Engineer: The target is a bacterial toxin: MRNKRIEFNTEKNDWLKKERGISFEEVIRAIESEAGLLDDVQHSLHKHQHVFVINMRGYAYNVPYVEDEEKIFLKTAYPSRKAKKIYKLK

The starting nanobody, numbered sequentially along its chain, is: QVQLQESGGGLVQAGGSLRLSCAASGTTFSIIEMGWYRQAPGKEREFVATIYSNGFTYYADSVKGRFTISRDNAKNTVYLQMNSLKPEDTAVYYCAVDILASPNGFYWGQGTQVTVSS

Structure prediction before any mutation:
């Protein structure tokens, strides 16, 4: 399990709630759950970034993030039809 | 609507220093990520340094220890302090910012020329 503190920008969180109906609080719960965290991969284009792939409410989300030794910083979260198919969510 | 204004480029002798600045305007949202890329003639644009709104920084291996990125959130401005400059650092330096709304990547500046003579 991850021991690092997870941070995010609160203004981005407000935007996600308004525009996508999701929140980083919900994202964090998925990351920290056995069933919610589907994958953790290096970003294909931005090599210093990683991406959590998570299941929230039966849909797959990509969550780009960066980290240091103590903290994880979540950049955003967006739904991914491709990831839903890859990880066989209904 | 978002506008990026780069400054601080110029001609400098090897071993010298320059400080680049890039001010972002036209947005009321926090900028999640601000950074610098560069492109030398005949080469692809390459990553130099980036800084996140929480203060995390990342550098290309070629500039680690010589360049320092910083930001002033109140001014929406990112800085690149370039020390111990080498002729290989000669390039057009581009500011790039990532703002809340777009999945399409960065807003880019017009670039500022840095020329390091031996």
């Amino acid at each position: 399990m991850r021991n690092k503190r997870i941070e995010f920008n609160t203004e981005k969180n407000d935007w996600l709630k308004k525009e996508r109906g999701i929140s980083f609080e919900e994202v964090i719960r998925a990351i920290e759950s056995e069933a919610g965290l589907l994958d953790d991969v290096q970003h294909s284009l931005h090599k210093h970034q990683h991406v959590f792939v998570i299941n929230m409410r039966g849909y797959a989300y990509n969550v780009p993030y960066v980290e240091d030794e103590e903290k994880i910083f979540l950049k955003t979260a967006y739904p991914s039809r491709k990831a839903k198919k890859i990880y066989k969510l209904k | 609507q978002v506008q990026l204004q780069e400054s601080g480029g110029g001609l400098v002798q090897a071993g010298g220093s320059l400080r680049l600045s890039c001010a972002a305007s036209g947005t009321t949202f926090s900028i999640i990520e601000m950074g610098w890329y560069r492109q030398a003639p005949g080469k692809e644009r390459e990553f130099v340094a980036t800084i996140y709104s929480n203060g995390f920084t990342y550098y290309a291996d070629s500039v680690k220890g010589r360049f320092t990125i910083s930001r002033d959130n109140a001014k929406n401005t990112v800085y690149l302090q370039m020390n111990s400059l080498k002729p290989e650092d000669t390039a057009v330096y581009y500011c790039a910012v990532d703002i809340l709304a777009s999945p399409n990547g960065f807003y880019w500046g017009q670039g500022t020329q840095v020329t390091v003579s031996s």

Analyst: All structures and changes in binding here are predictions, not measurements.

Engineer: What does F to N at position 56, in CDR2, do?

Analyst: It is predicted to impair binding severely. F56 lies against the target's V66, E67, D68, K71 and F73, and with asparagine no reliable complex emerges. A small polar side chain probably cannot cover that patch.

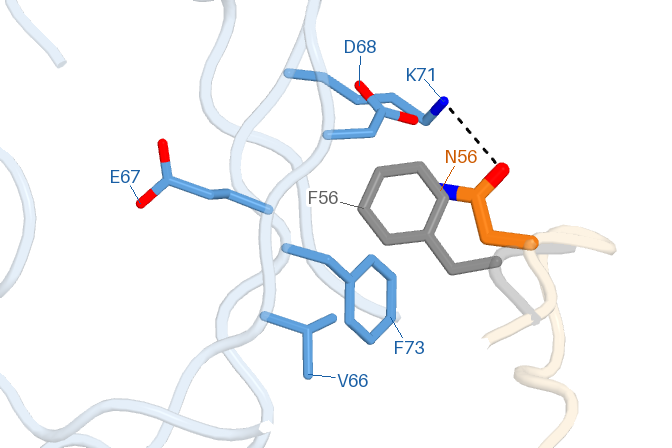
F to N at 56 near the target's V66, K71 and F73, with the old side chain gray, the new orange and the target blue. The close-ups each come from a single predicted structure, whose polar contacts are dashed; the discussion ignores those that don't recur across predictions.

Engineer: And S to Q at position 30, in CDR1, with L to V at 100, in CDR3?

Analyst: The pair is predicted to improve binding and becomes the reference. The longer Q30 keeps serine's hydrogen bonds to the target's E11 and adds one to N9. V100 retains leucine's hold on the target's K12 and also meets E11 and W15. Either mutation could be responsible.

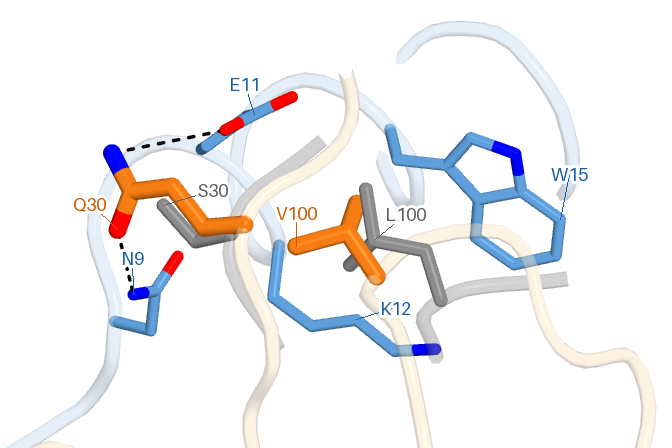
S to Q at 30 and L to V at 100, with the target's N9, E11, K12 and W15.

Engineer: What about A to Y at position 101, in CDR3?

Analyst: That is predicted to impair binding. Both residues rest on the target's W15, but the binder's V100 loses the target's E11, and its E33 and D98 fit less closely against the target's K75. The ring may crowd its neighbors.

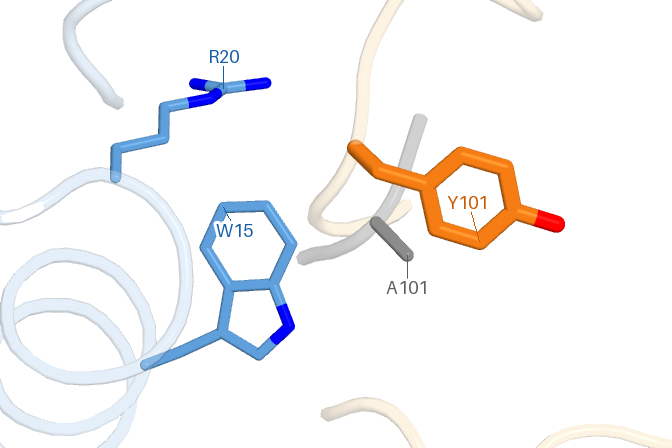
A to Y at 101 near the target's W15 and R20, with the old binder laid onto the new pose.

Engineer: S to K at position 53, in CDR2, with I to L at 99, in CDR3?

Analyst: Together they are predicted to impair binding. Serine grazes the target's N9 and F73, whereas lysine finds no lasting partner. Residue 99 only brushes the target's K12 either way. The binder's N54 also leaves the target's F73, suggesting a disturbed loop.

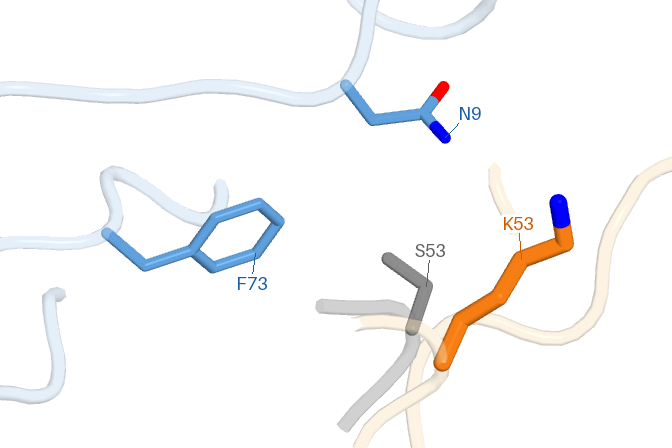
S to K at 53, with the target's N9 and F73.

Engineer: How about N to Y at position 54, in CDR2, with V to W at 100?

Analyst: Binding is predicted to be badly impaired, with no dependable placement of the nanobody. N54 sits against the target's F73, and V100 against its E11, K12 and W15. Either new ring may be too big.

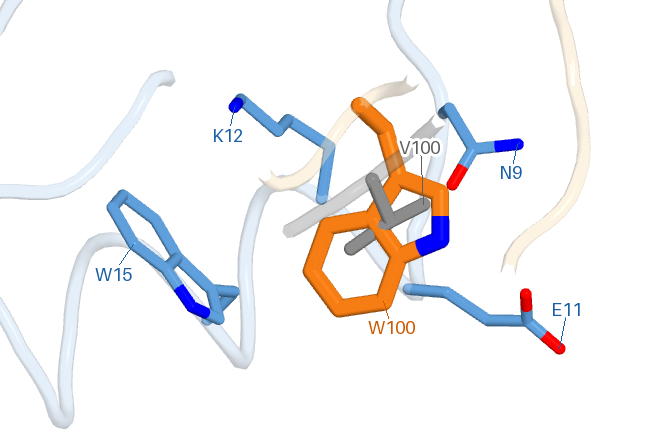
V to W at 100, with the target's E11, K12 and W15.

Engineer: T to I at position 28, in CDR1, with F to Y at 106, in CDR3?

Analyst: This pair is predicted to impair binding. Residue 28 loses its faint touch on the target's E11. Residue 106 trades contact with the target's H46 for hydrogen bonds to Q49 and K75. The binder's Q30 loses hydrogen bonds to the target's N9 and E11, which may outweigh that gain.

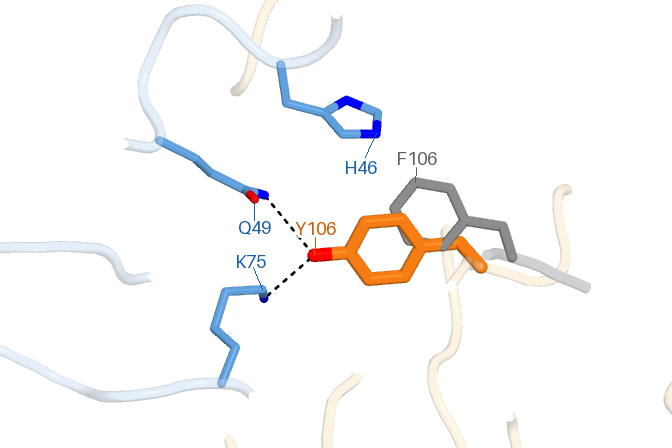
F to Y at 106, with the target's H46, Q49 and K75.

Engineer: What if S goes to R at position 53 and A to R at 101?

Analyst: A large impairment is predicted, and no credible complex forms. Long, charged side chains may not fit where serine skims the target's N9 and F73, or where alanine meets its W15.

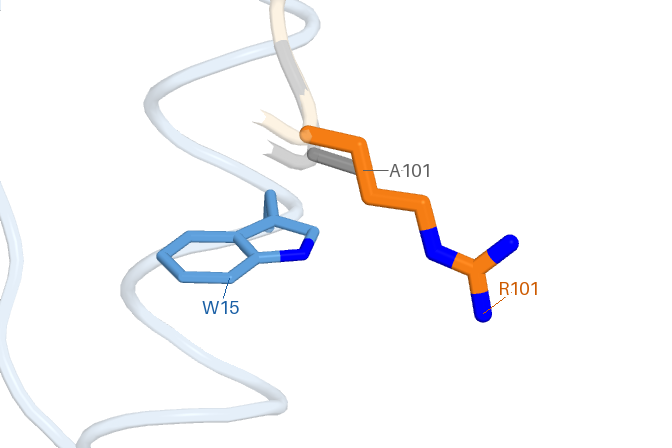
A to R at 101, with the target's W15.

Engineer: Y to L at position 52, in CDR2, with N to K at 54 and V to Y at 100?

Analyst: These are predicted to impair binding greatly, leaving the pose uncertain. Leucine cannot make Y52's hydrogen bonds to the target's H48 and Q49, lysine brings charge beside its F73, and tyrosine adds bulk near its W15. Their effects cannot be separated.

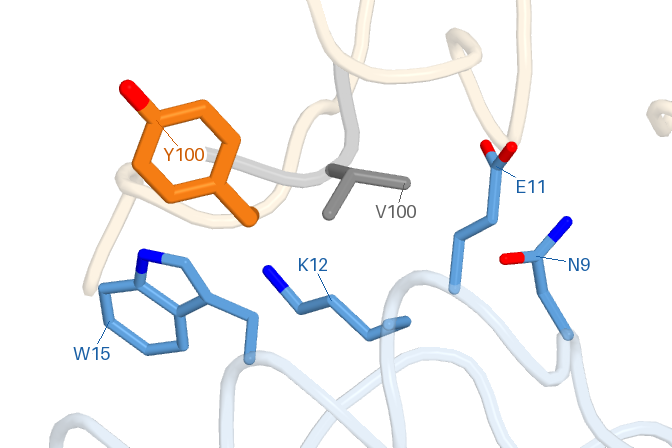
V to Y at 100, with the target's E11, K12 and W15.

Engineer: P to E at position 103, in CDR3?

Analyst: It is predicted to improve binding and joins the reference. Proline offers the target's R20 only a backbone hydrogen bond, while glutamate forms a salt bridge with it. Pairing opposite charges likely explains the gain.

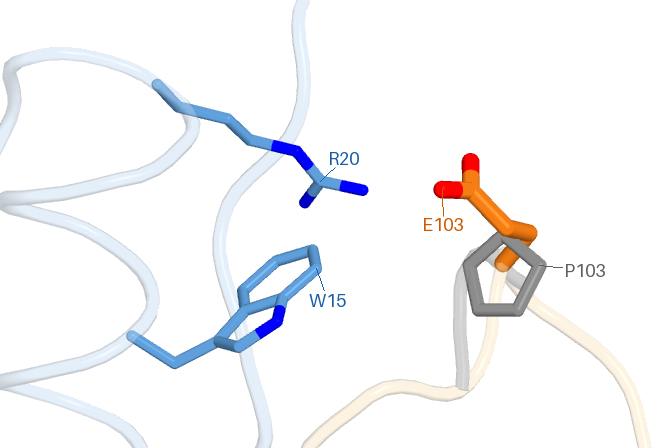
P to E at 103, with the target's W15 and R20.

Engineer: What does F to L at position 56 give?

Analyst: Predicted binding is essentially unchanged, so the reference stands. Leucine keeps the target's D68 and K71 but gives up V66, E67 and F73. Nonpolar character may matter more here than the ring.

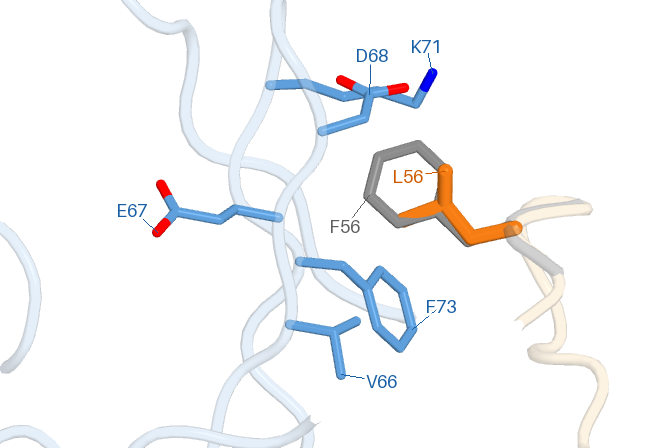
F to L at 56, with the target's V66, D68, K71 and F73.

Engineer: And F to M at the same position?

Analyst: Methionine is predicted to improve binding and is carried forward. It lies along the target's V66, E67, D68 and K71, though not phenylalanine's other partner, F73. The contacts alone don't explain the gain; a flexible nonpolar chain may simply fit better.

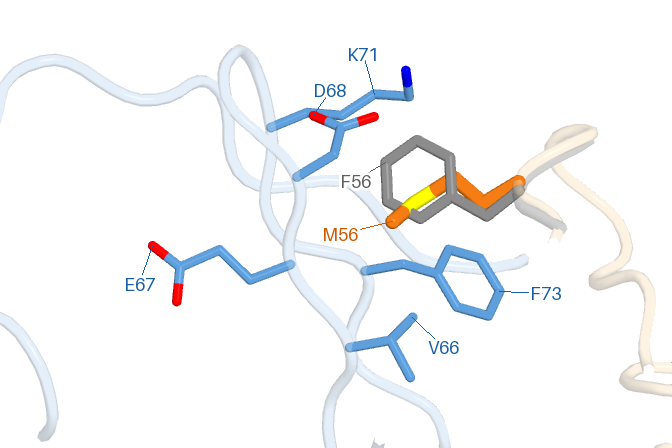
F to M at 56, with the target's V66, E67, D68 and K71.

Engineer: Y to A at position 52 and Y to K at 58, both in CDR2, with F to Y at 106?

Analyst: The trio is predicted to improve binding and becomes the reference. A52 keeps only the target's F73, surrendering hydrogen bonds to H48 and Q49, which the binder's Y106 now supplies while resting on the target's H46. K58 maintains contact with the target's H48, adds V66 and hydrogen-bonds to E67's backbone. No single mutation can be credited, and Y106 also appears in an earlier round with weaker predicted binding.

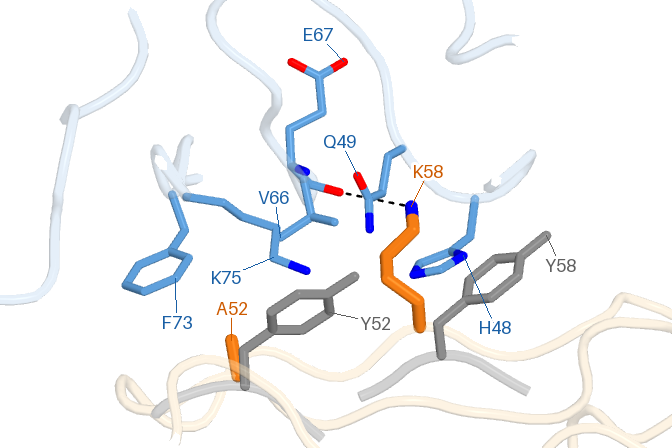
Y to A at 52 and Y to K at 58, with the target's H48, V66, E67 and F73.

Engineer: Suppose A returns to Y at position 52, with A to V at 101?

Analyst: Binding is predicted to stay about level, so neither is kept. Y52 regains the target's H48, V66 and K75, and V101 sits closer against its W15 than alanine does. Lost contacts at the binder's I32, T50 and M56 may offset this.

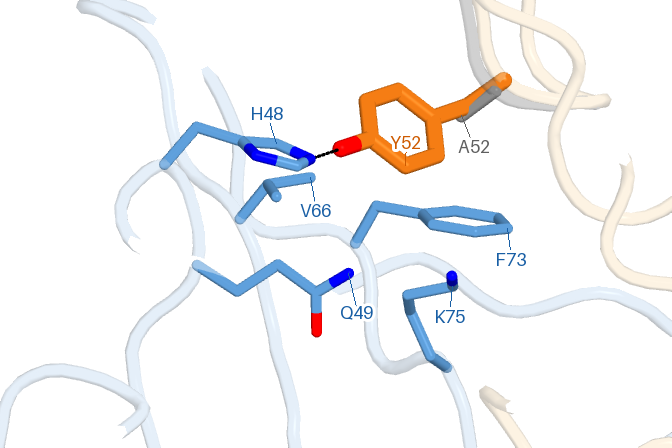
A to Y at 52, with the target's H48, V66, F73 and K75.

Engineer: F to W at position 29 and I to F at 32, both in CDR1?

Analyst: They are predicted to impair binding sharply. W29 presses on the target's E11 and W15, which phenylalanine only grazes, and F32 keeps isoleucine's partners, N9, F73 and K75. Yet the binder's Q30 loses much of its grip on the target's E11, so the extra bulk may displace the loop.

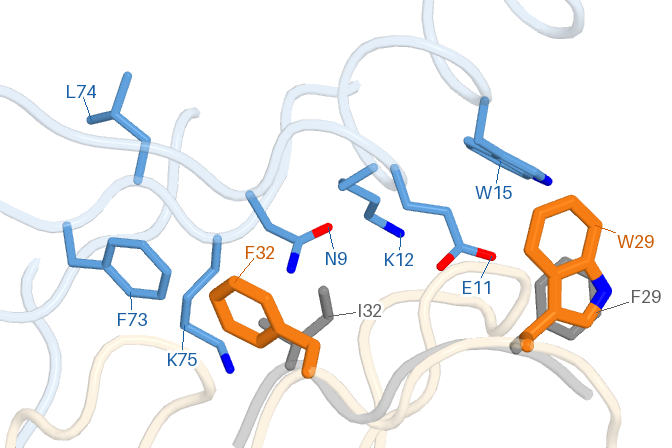
F to W at 29 and I to F at 32, with the target's N9, E11, W15, F73 and K75.

Engineer: I to Y at position 32, with Y to D at 106?

Analyst: The prediction is heavily impaired binding. Y32 leaves the target's N9, F73 and K75 and merely skims K12 and W15. D106 loses tyrosine's hold on the target's H46, H48 and Q49. The nanobody settles differently, perhaps because both anchors are gone.

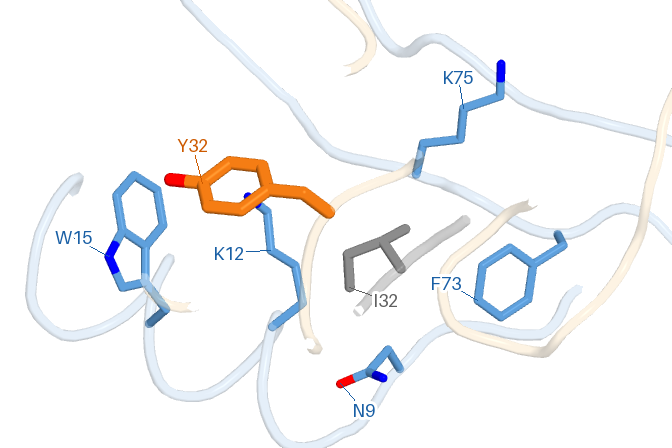
I to Y at 32, with the target's N9, K12, W15, F73 and K75.

Engineer: E to D at position 33, in CDR1, with Y to S at 106?

Analyst: This is predicted to impair binding by a wide margin. D33 still touches the target's K75 but loses glutamate's salt bridge to it and hydrogen bond to H48. S106 finds no stable partner, and the nanobody moves. Both replacements may be too short.

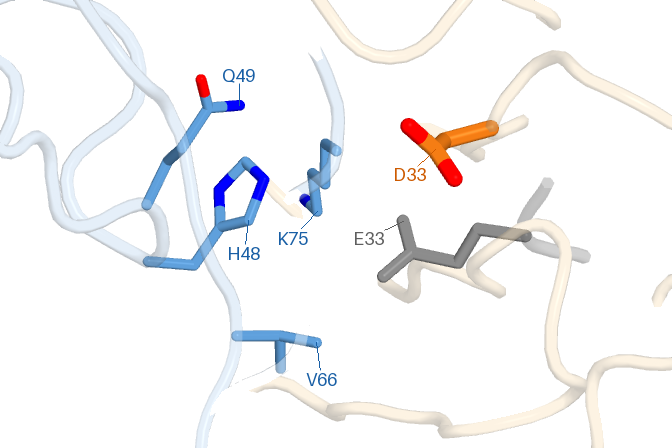
E to D at 33, with the target's H48 and K75.

Engineer: Which design comes out best overall?

Analyst: The reference carrying Q30, A52, M56, K58, V100, E103 and Y106, predicted to bind far better than the start: QVQLQESGGGLVQAGGSLRLSCAASGTTFQIIEMGWYRQAPGKEREFVATIASNGMTKYADSVKGRFTISRDNAKNTVYLQMNSLKPEDTAVYYCAVDIVASENGYYWGQGTQVTVSS

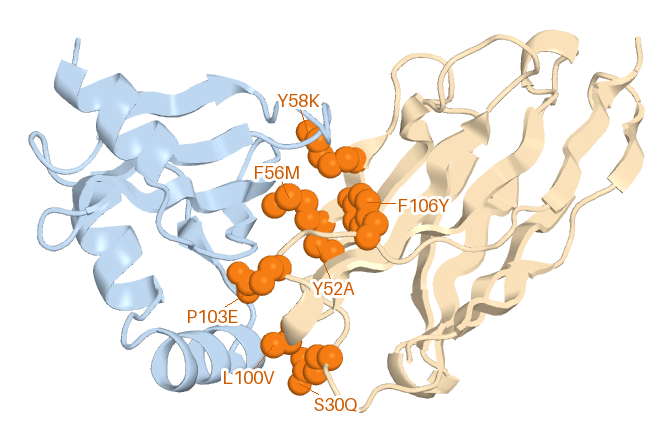
The whole final complex, with the target pale blue, the binder pale orange and side chains that differ from the start as orange spheres.

Engineer: What does this target want from a binder?

Analyst: The predictions favor acidic side chains facing its basic ones: the binder's E33 and D98 at the target's K75, and E103 at its R20 and K12. They favor a nonpolar residue at binder position 56, best methionine, along the target's stretch from V66 to F73. The best design also places hydrogen-bonding Q30 by the target's N9 and E11, N104 and Y106 by its Q49, and K58 by its E67 backbone, with compact I32 against its F73 and V100 against its W15.

They disfavor asparagine at binder position 56 and tyrosine at 101. On evidence from combined mutations only, they also argue against rings at 32 or 100, long basic residues at 53, and shorter side chains at 33 or 106.